# Reading the interface between a minibinder and GDP-mannose pyrophosphatase

The target is a bacterial GDP-mannose pyrophosphatase, or possibly one domain of it: MKKQIGPWTRLTSDLKYENPWIQVFHEGVITPGNTEGIYGRVHFKGTAVGIVPVDNEGNTWLVGQYRYTLDEYSWEIPMGGCPHGEEPIDTAHRELSEETGLTANIMIEIQKLHTSNSITDEAGYVFLATDLTEGDMQLEATEDITVKKLPLDDAIEWAMSGRITDAVSVAALLKIAVLRKNDEFWPQVP

The starting design is a 92-residue minibinder: SLLFAAPLILLLNLILRQPGNMRNAARTLEQFRKAFDDKPFSVRSVKILIPLLRKVLAKSKDPKVRKVVRQLIAQAERKLPQVEREEARRRQ

Backbone model:
């Protein structure tokens, strides 16, 4: 059965692979240029949630871990998956606490993004977390995760210099940098 | 100072620019309402907040957002003379 998707027409859709996190489809389409084509589509069963915690002294927290898909160590903002049926803001609280031990009394969504919209529908939500209380981490014993507290300015520089390459992390840190320089959004004298 | 006024100012500006994207706006504003009276402010920050809150009230059609914003306006208006007196004393 044909389905119109904006200027595209989906002719066929075959599920080729599935695991707990994704479905991969091979689809026959008519392109906006009115030609027959193929589209490989990855559906994500959940969404990404990233958190930038900021304390009263201008510090933030990053999480370091070895990333299987990259075969590299990666520094990122605290982050986790939001399953269906959970609100991203609730995921933000949970993941922040689990990875860093931080509780935030203020959690503000500052950005929605799509991670790679030509191949996947994966969305990401970025939160600013303030009014922080330190508590016990609840890390599972399975991940080699390192938590680093550092000045927010240094984390932003890591995003600027390419030391951080995770798209959600880079977007989050650079948005904060832009917001902080705009007196409308972030007055320098509270 | 970064603890409270700046994040609230940020939230209000995000609401004004992206009203359809703030599905948790009332819940987030309620966080600020509950804590407002116990937090320190400067005169400048309260004077920035009051007109921003009034802009959000004028533009929002969400009754939950409108209710919390009205409460925040009342809180900010009560806070202003208090912080003005405090800053005047420090200059002596």
């Amino acid at each position: 059965m044909k389905k119109q998707i904006g200027p595209w027409t989906r002719l066929t859709s075959d599920l080729k692979y599935e695991n707990p996190w994704i479905q991969v489809f091979h689809e026959g389409v008519i392109t906006p240029g009115n030609t027959e084509g193929i589209y490989g589509r990855v559906h994500f069963k959940g969404t990404a949630v990233g958190i930038v915690p900021v304390d009263n002294e201008g510090n933030t927290w990053l999480v370091g871990q070895y990333r299987y898909t990259l075969d590299e160590y990666s520094w990122e903002i605290p982050m986790g998956g939001c399953p269906h049926g959970e609100e991203p803001i609730d995921t933000a609280h949970r993941e922040l606490s689990e990875e860093t031990g931080l509780t935030a009394n203020i959690m503000i969504e500052i950005q929605k993004l799509h991670t790679s919209n030509s191949i996947t529908d994966e969305a990401g939500y970025v939160f600013l977390a303030t009014d922080l209380t330190e508590g016990d981490m609840q890390l599972e014993a399975t991940e080699d995760i390192t938590v680093k507290k550092l000045p927010l300015d240094d984390a932003i520089e890591w995003a600027m210099s390419g030391r951080i390459t995770d798209a959600v992390s880079v977007a989050a840190l650079l948005k904060i940098a832009v917001l902080r320089k705009n007196d409308e959004f972030w007055p320098q004298v509270p | 100072s970064l603890l409270f006024a700046a994040p609230l100012i940020l939230l209000l500006n995000l609401i004004l620019r992206q009203p359809g994207n703030m599905r948790n706006a009332a819940r987030t504003l309620e966080q600020f309402r509950k804590a407002f009276d116990d937090k320190p402010f400067s005169v400048r920050s309260v004077k920035i907040l009051i007109p921003l809150l009034r802009k959000v009230l004028a533009k929002s059609k969400d009754p939950k957002v409108r209710k919390v914003v009205r409460q925040l306006i009342a809180q900010a208006e009560r806070k202003l003379p208090q912080v003005e007196r405090e800053e005047a004393r420090r200059r002596q």

Every structure and binding verdict here comes from computation, not from experiment.

The site centres on a hydrophobic patch formed by the target's strand residues Ile106, Ile108 and Ile110, along with Leu179, Phe185 and Trp186. The target's tail continues from there to Pro190, and its acidic Glu87, Asp90, Asp131 and Glu184 line the rim.

The binder's first helix lays Leu10, Leu11 and Leu14 on the patch. Its second helix meets the strands and rim, while its third meets the tail. Each mutant is made from, and compared with, the current lead, meaning the best design so far.

## The tail and the acidic rim

Problem: What happens if we change Ala6 to Arg in the binder's first helix?

Solution: Predicted affinity rises, and this mutant becomes the current lead. Alanine only grazes the target's Phe185 and Trp186. Arginine lies against target Trp186 and Pro187 and hydrogen bonds to the backbone of Pro187 and Gln188. A long hydrogen-bond donor plausibly suits a tail with exposed carbonyls.

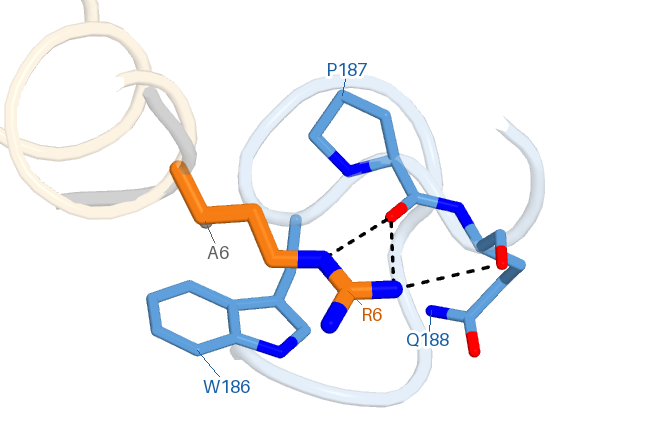
Ala6 to Arg, with the old side chain gray, the new one orange, and target Trp186, Pro187 and Gln188 blue. Dashes in these pictures mark polar contacts in a single prediction; the description keeps to bonds found in a majority of the models.

Problem: How does the binder fare with Arg23 to Met in a loop, plus Arg27 to Tyr and Thr28 to Ile in the second helix?

Solution: The combination is predicted to be harmful and is dropped. Position 23 loses its hydrogen bond to target Tyr125, and position 27 its salt bridge to target Asp90. Tyr27 and Ile28 both reach the target's Ile89, but that nonpolar contact apparently cannot compensate.

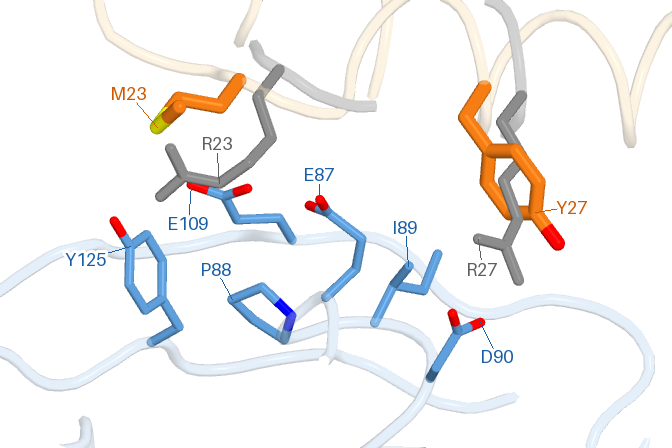
Arg23 to Met and Arg27 to Tyr near target Ile89, Asp90, Glu109 and Tyr125.

Problem: What if we reverse a charge with Arg6 to Glu?

Solution: Predicted affinity falls, so arginine stays. Glutamate touches the target's Pro187 and Val189 but cannot donate hydrogen bonds to backbone carbonyls, a likely reason for the loss. The salt bridge from binder Arg17 to target Glu184 also disappears.

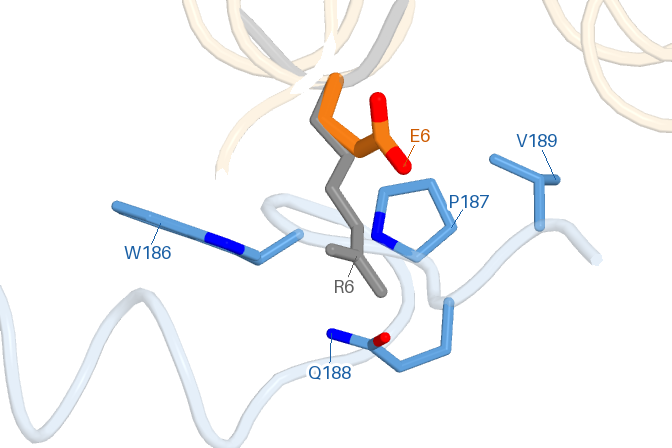
Arg6 to Glu beside target Trp186 through Val189.

Problem: What follows from Arg6 to Ser, together with Arg27 to Asn and Gln31 to Met in the second helix?

Solution: These mutations are predicted to be harmful together, and none is kept. Serine retains only the hydrogen bond to target Pro187. Asn27 gives up the salt bridge to target Asp90, and Met31 loses glutamine's bond to the backbone of target Met107. Any of these polar losses could contribute.

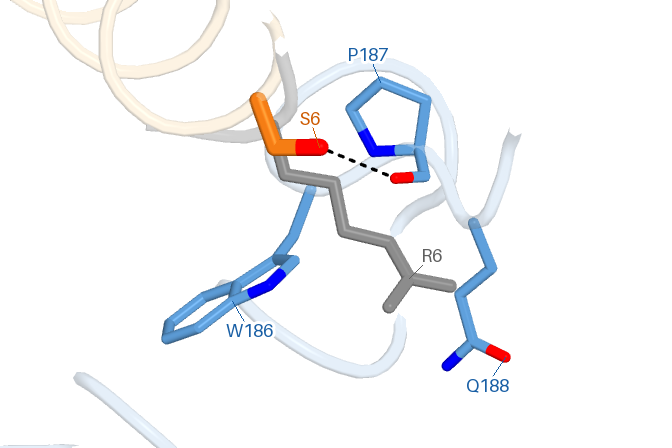
Arg6 to Ser beside target Trp186, Pro187 and Gln188.

Problem: And Arg6 to Asn, alone?

Solution: This is predicted to be harmless but no improvement, so the current lead stands. Asparagine still rests against target Trp186 and bonds to the backbone of Pro187. That suggests donating a hydrogen bond matters more here than carrying a positive charge.

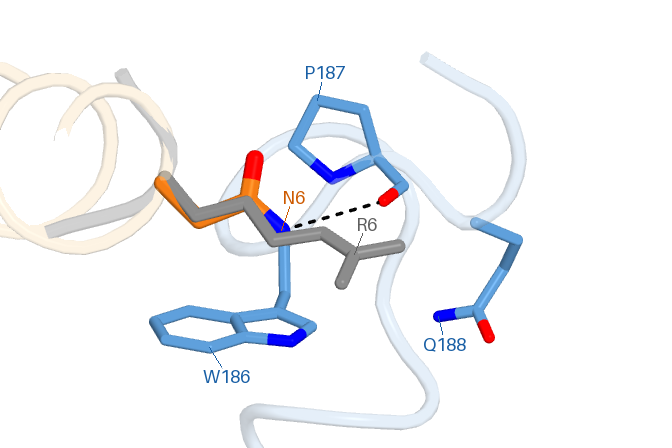
Arg6 to Asn with target Trp186, Pro187 and Gln188.

## The hydrophobic patch and its flanks

Problem: What does Leu14 to Pro do in the first helix?

Solution: Predicted affinity falls steeply, and leucine is retained. Leucine covers the target's Ile110 and Phe185, whereas the mutant cannot be placed reliably on the target. Proline lacks the backbone hydrogen that a helix needs, so it probably disrupts this part of the binding surface.

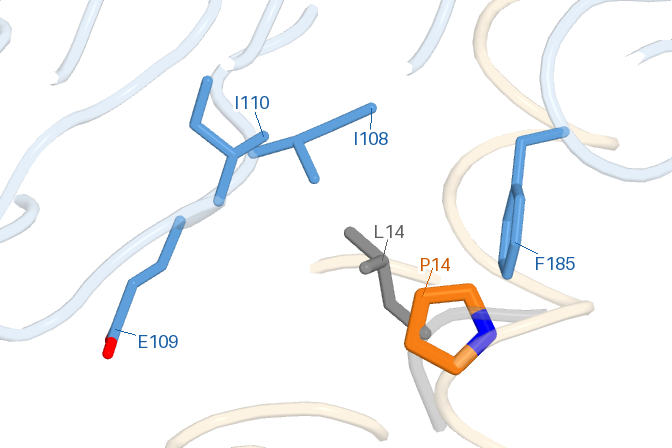
Leu14 to Pro with target Ile108, Glu109, Ile110 and Phe185.

Problem: Suppose we pair Leu14 to Phe with Pro7 to Asp, earlier in the same helix. What then?

Solution: Predicted affinity holds about steady, and the pair is not adopted. Phenylalanine keeps leucine's partners and adds target Lys175 and Leu179. Aspartate hydrogen bonds to target Thr130 but loses proline's contact with Trp186. Binder Arg6 also loses its bonds to the tail, so gains and losses may cancel.

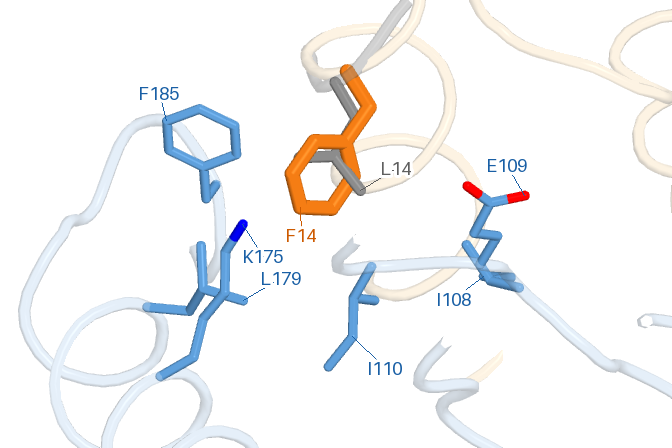
Leu14 to Phe among target Ile110, Lys175, Leu179 and Phe185.

Problem: How about Leu2 to Pro in the opening loop, with Phe32 to His in the second helix?

Solution: The pair is predicted to be very harmful and is discarded. Leucine lies against target Val189 and Pro190, while proline only brushes Pro190. Histidine keeps phenylalanine's contact with target Ile106 but loses Ile108. Poorer hydrophobic coverage is a plausible cause, though neither mutation can be singled out.

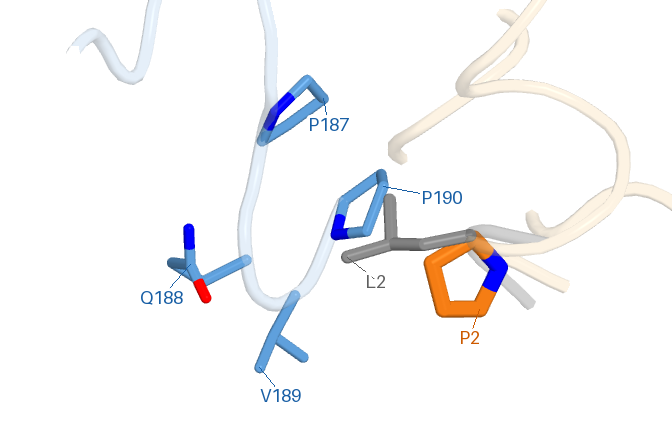
Leu2 to Pro near target Pro187 through Pro190.

Problem: What do you expect from Arg6 to Phe, plus Arg44 to Val in the third helix?

Solution: Predicted affinity falls, and both arginines remain. Phe6 forms no hydrogen bonds to the tail and hardly reaches target Phe185 and Pro187. Val44 loses arginine's bond to the backbone of target Val189 and its contact with Pro190. The tail again appears to favor hydrogen-bond donors.

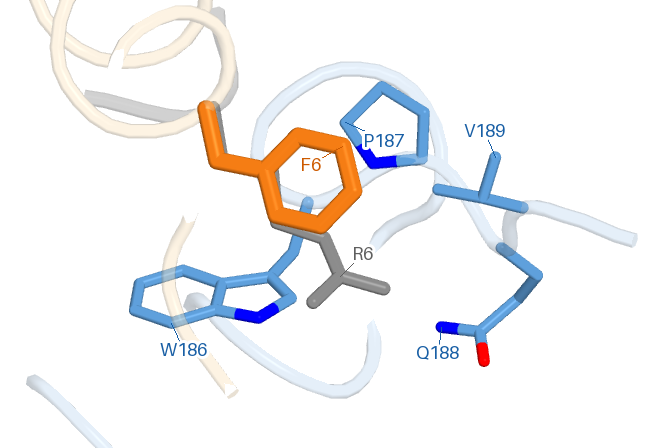
Arg6 to Phe beside target Trp186 through Val189.

Problem: What does Arg27 to Phe do by itself?

Solution: It is predicted to be harmful and is set aside. The ring leans on target Ile89, but the salt bridge to Asp90 is gone. The tyrosine and asparagine mutants lose that bridge too, and this single mutation is the clearest hint that the charge pair matters.

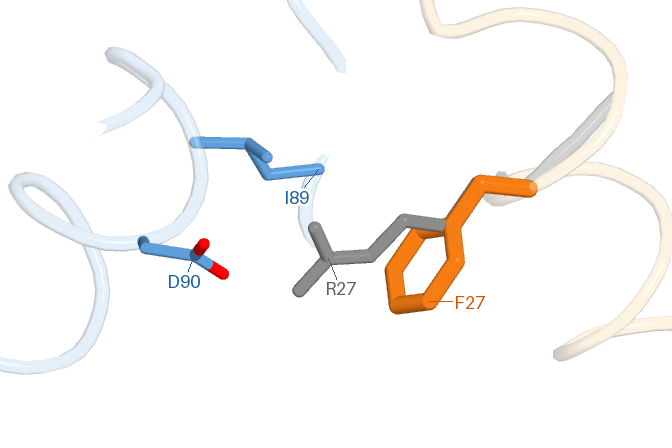
Arg27 to Phe next to target Ile89 and Asp90.

Problem: How does the first helix respond to Leu10 to Phe and Leu11 to Ile?

Solution: Predicted affinity falls sharply, so both leucines stay. Phe10 keeps target Leu179, Phe185 and Trp186 and adds Ile108, Ile110 and Leu128, while position 11 still meets Ile108. However, binder Phe32 loses target Ile108, and binder Arg17 loses its bridge to target Glu184. The ring may shift the fit, but the contacts do not clearly explain so large a drop.

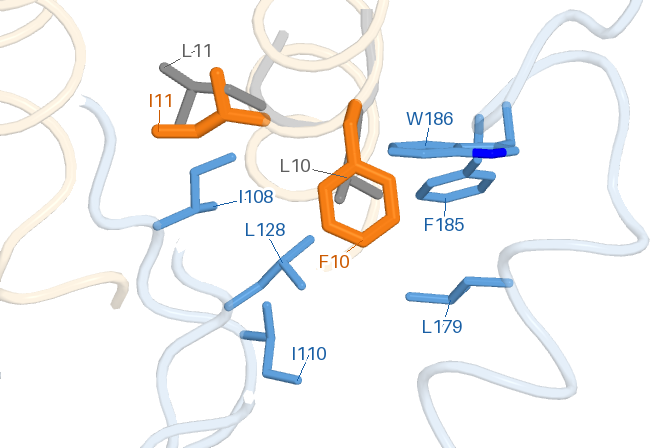
Leu10 to Phe and Leu11 to Ile among target Ile108, Ile110, Leu128, Leu179, Phe185 and Trp186.

## The strands and the surrounding loops

Problem: What comes of Arg17 to Lys in the first helix, with Asn24 to Tyr in the following loop?

Solution: The pair is predicted to be helpful and enters the current lead. Lysine preserves arginine's contacts with target Glu184 and Phe185. Where asparagine scarcely reaches the target, tyrosine hydrogen bonds to its Glu87 and nestles against Pro88, Ile89, Glu109 and Phe127. A ring with a polar tip seems suited to this mixed surface, although the tyrosine is not tested alone.

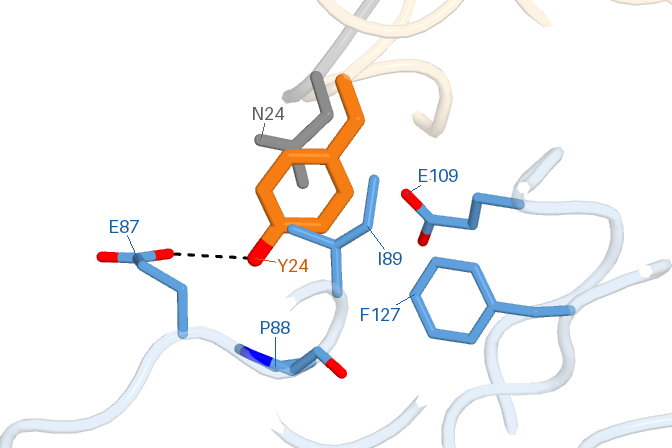
Asn24 to Tyr with target Glu87, Pro88, Ile89, Glu109 and Phe127.

Problem: What if we change Leu11 to Ala?

Solution: The mutation is predicted to be harmless, with no gain to carry forward. Both side chains touch target Ile108, so leucine's extra bulk seems dispensable here.

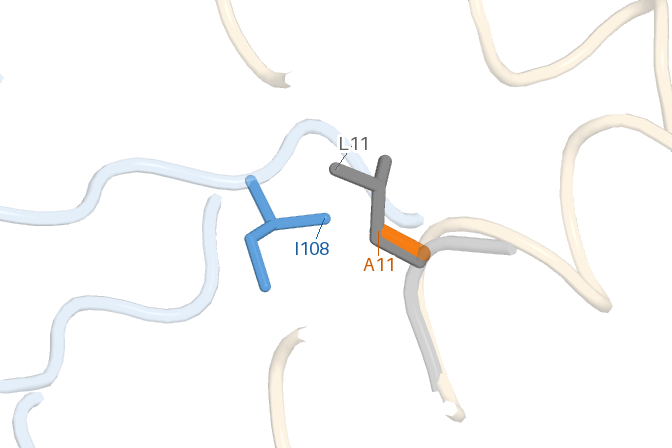
Leu11 to Ala beside target Ile108.

Problem: How does Pro7 to Met fare?

Solution: Predicted affinity rises, making this the current lead. Proline by now touches only target Thr130, whereas methionine also reaches Leu128 and Trp186. The gain could come from that nonpolar contact, from relieving the helix of a proline, or from both.

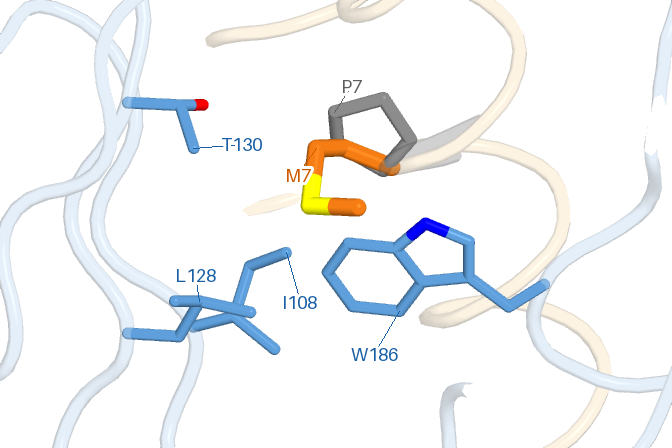
Pro7 to Met among target Ile108, Leu128, Thr130 and Trp186.

Problem: What about three loop mutations, Leu2 to Gln, Gln18 to Tyr and Ser42 to Thr?

Solution: Together they are predicted to be helpful, and all are kept. Position 2 shifts from target Pro190 to Val189. Thr42 retains serine's bond to the backbone of target Pro190 and now also rests against that residue. Tyr18 gives up a hydrogen bond to target Lys175 and only skims Phe185. A closer fit around the tail may explain the gain, but the credit cannot be divided.

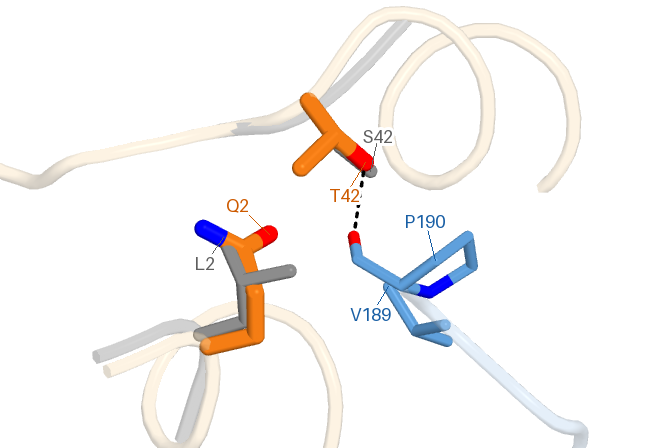
Ser42 to Thr and Leu2 to Gln beside target Val189 and Pro190.

Problem: What happens with Met7 to Ala?

Solution: Predicted affinity is essentially unchanged, and methionine stays. Alanine gives up most of the contact with target Ile108, Leu128, Thr130 and Trp186, while binder Leu3 and Leu10 pick up Trp186. Either these neighbours compensate, or the earlier gain owes more to removing proline. Aspartate also replaces proline, without a gain, but it brings a charge and comes with a second mutation.

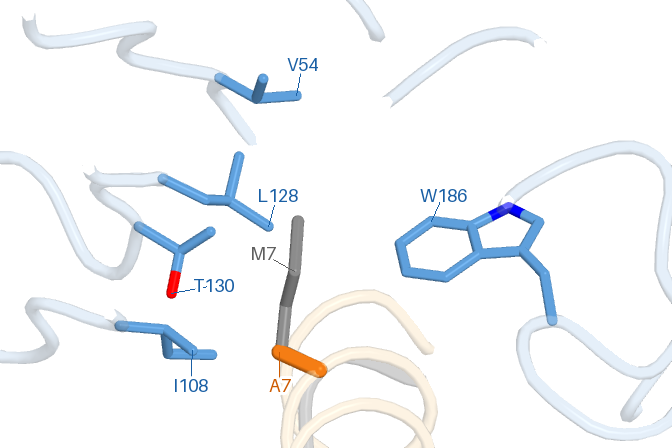
Met7 to Ala with target Val54, Ile108, Leu128, Thr130 and Trp186.

Problem: What does Gln31 to Tyr do in the second helix?

Solution: It is predicted to be harmful, so glutamine remains. Both residues lie against target Asn105 and Ile106, but tyrosine trades the hydrogen bond to the backbone of Met107 for one to Asp131. The mutant with methionine here also loses that bond, suggesting that an amide suits this strand's exposed backbone.

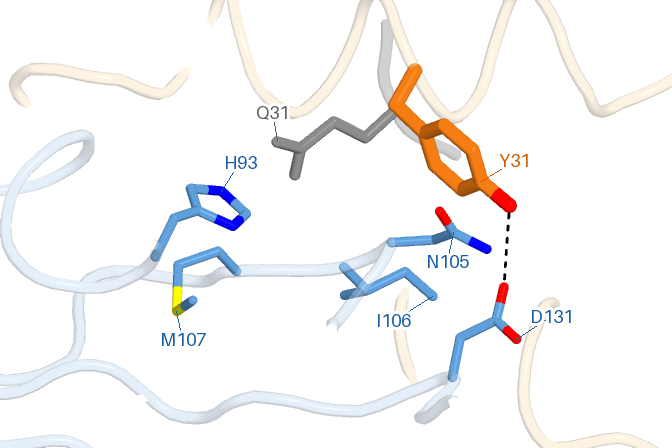
Gln31 to Tyr near target Asn105, Ile106, Met107 and Asp131.

## The whole interface

The best design overall, predicted to bind far better than the start, is: SQLFARMLILLLNLILKYPGNMRYAARTLEQFRKAFDDKPFTVRSVKILIPLLRKVLAKSKDPKVRKVVRQLIAQAERKLPQVEREEARRRQ

It carries Leu2 to Gln, Ala6 to Arg, Pro7 to Met, Arg17 to Lys, Gln18 to Tyr, Asn24 to Tyr and Ser42 to Thr.

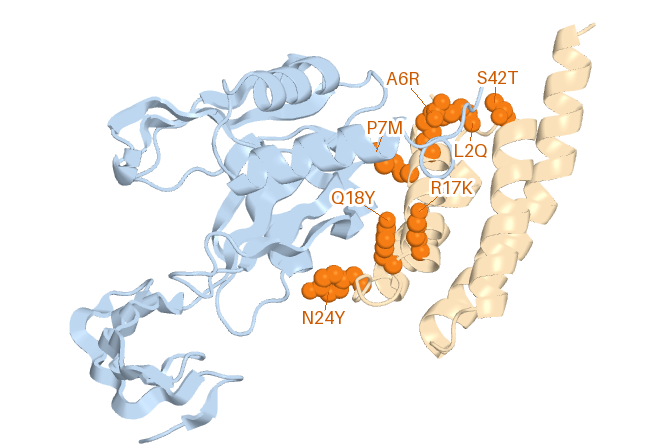
The final complex, with the target pale blue, the binder pale orange, and side chains that differ from the start as orange spheres.

What, then, does this target want? At the centre, the predictions favor an unbroken first helix with nonpolar residues at binder positions 10 and 14 facing target Phe185, and Phe32 in the second helix covering target Ile106 and Ile108. Binder position 7 does better with methionine than proline, and positions 7 and 11 each tolerate alanine.

Around that centre, they favor specific polar partners: arginine or asparagine at binder position 6 for the tail's backbone, Gln31 for the backbone of target Met107, and Arg27 for target Asp90. The binder's Tyr24 at the rim and its Thr42 and Arg44 at the tail fit this pattern, though their evidence comes from combined mutations.

The predictions argue against proline at binder position 14, an acid at position 6, and aromatic rings at 27 or 31. They also disfavor Phe10 paired with Ile11, even though that ring touches more of the target.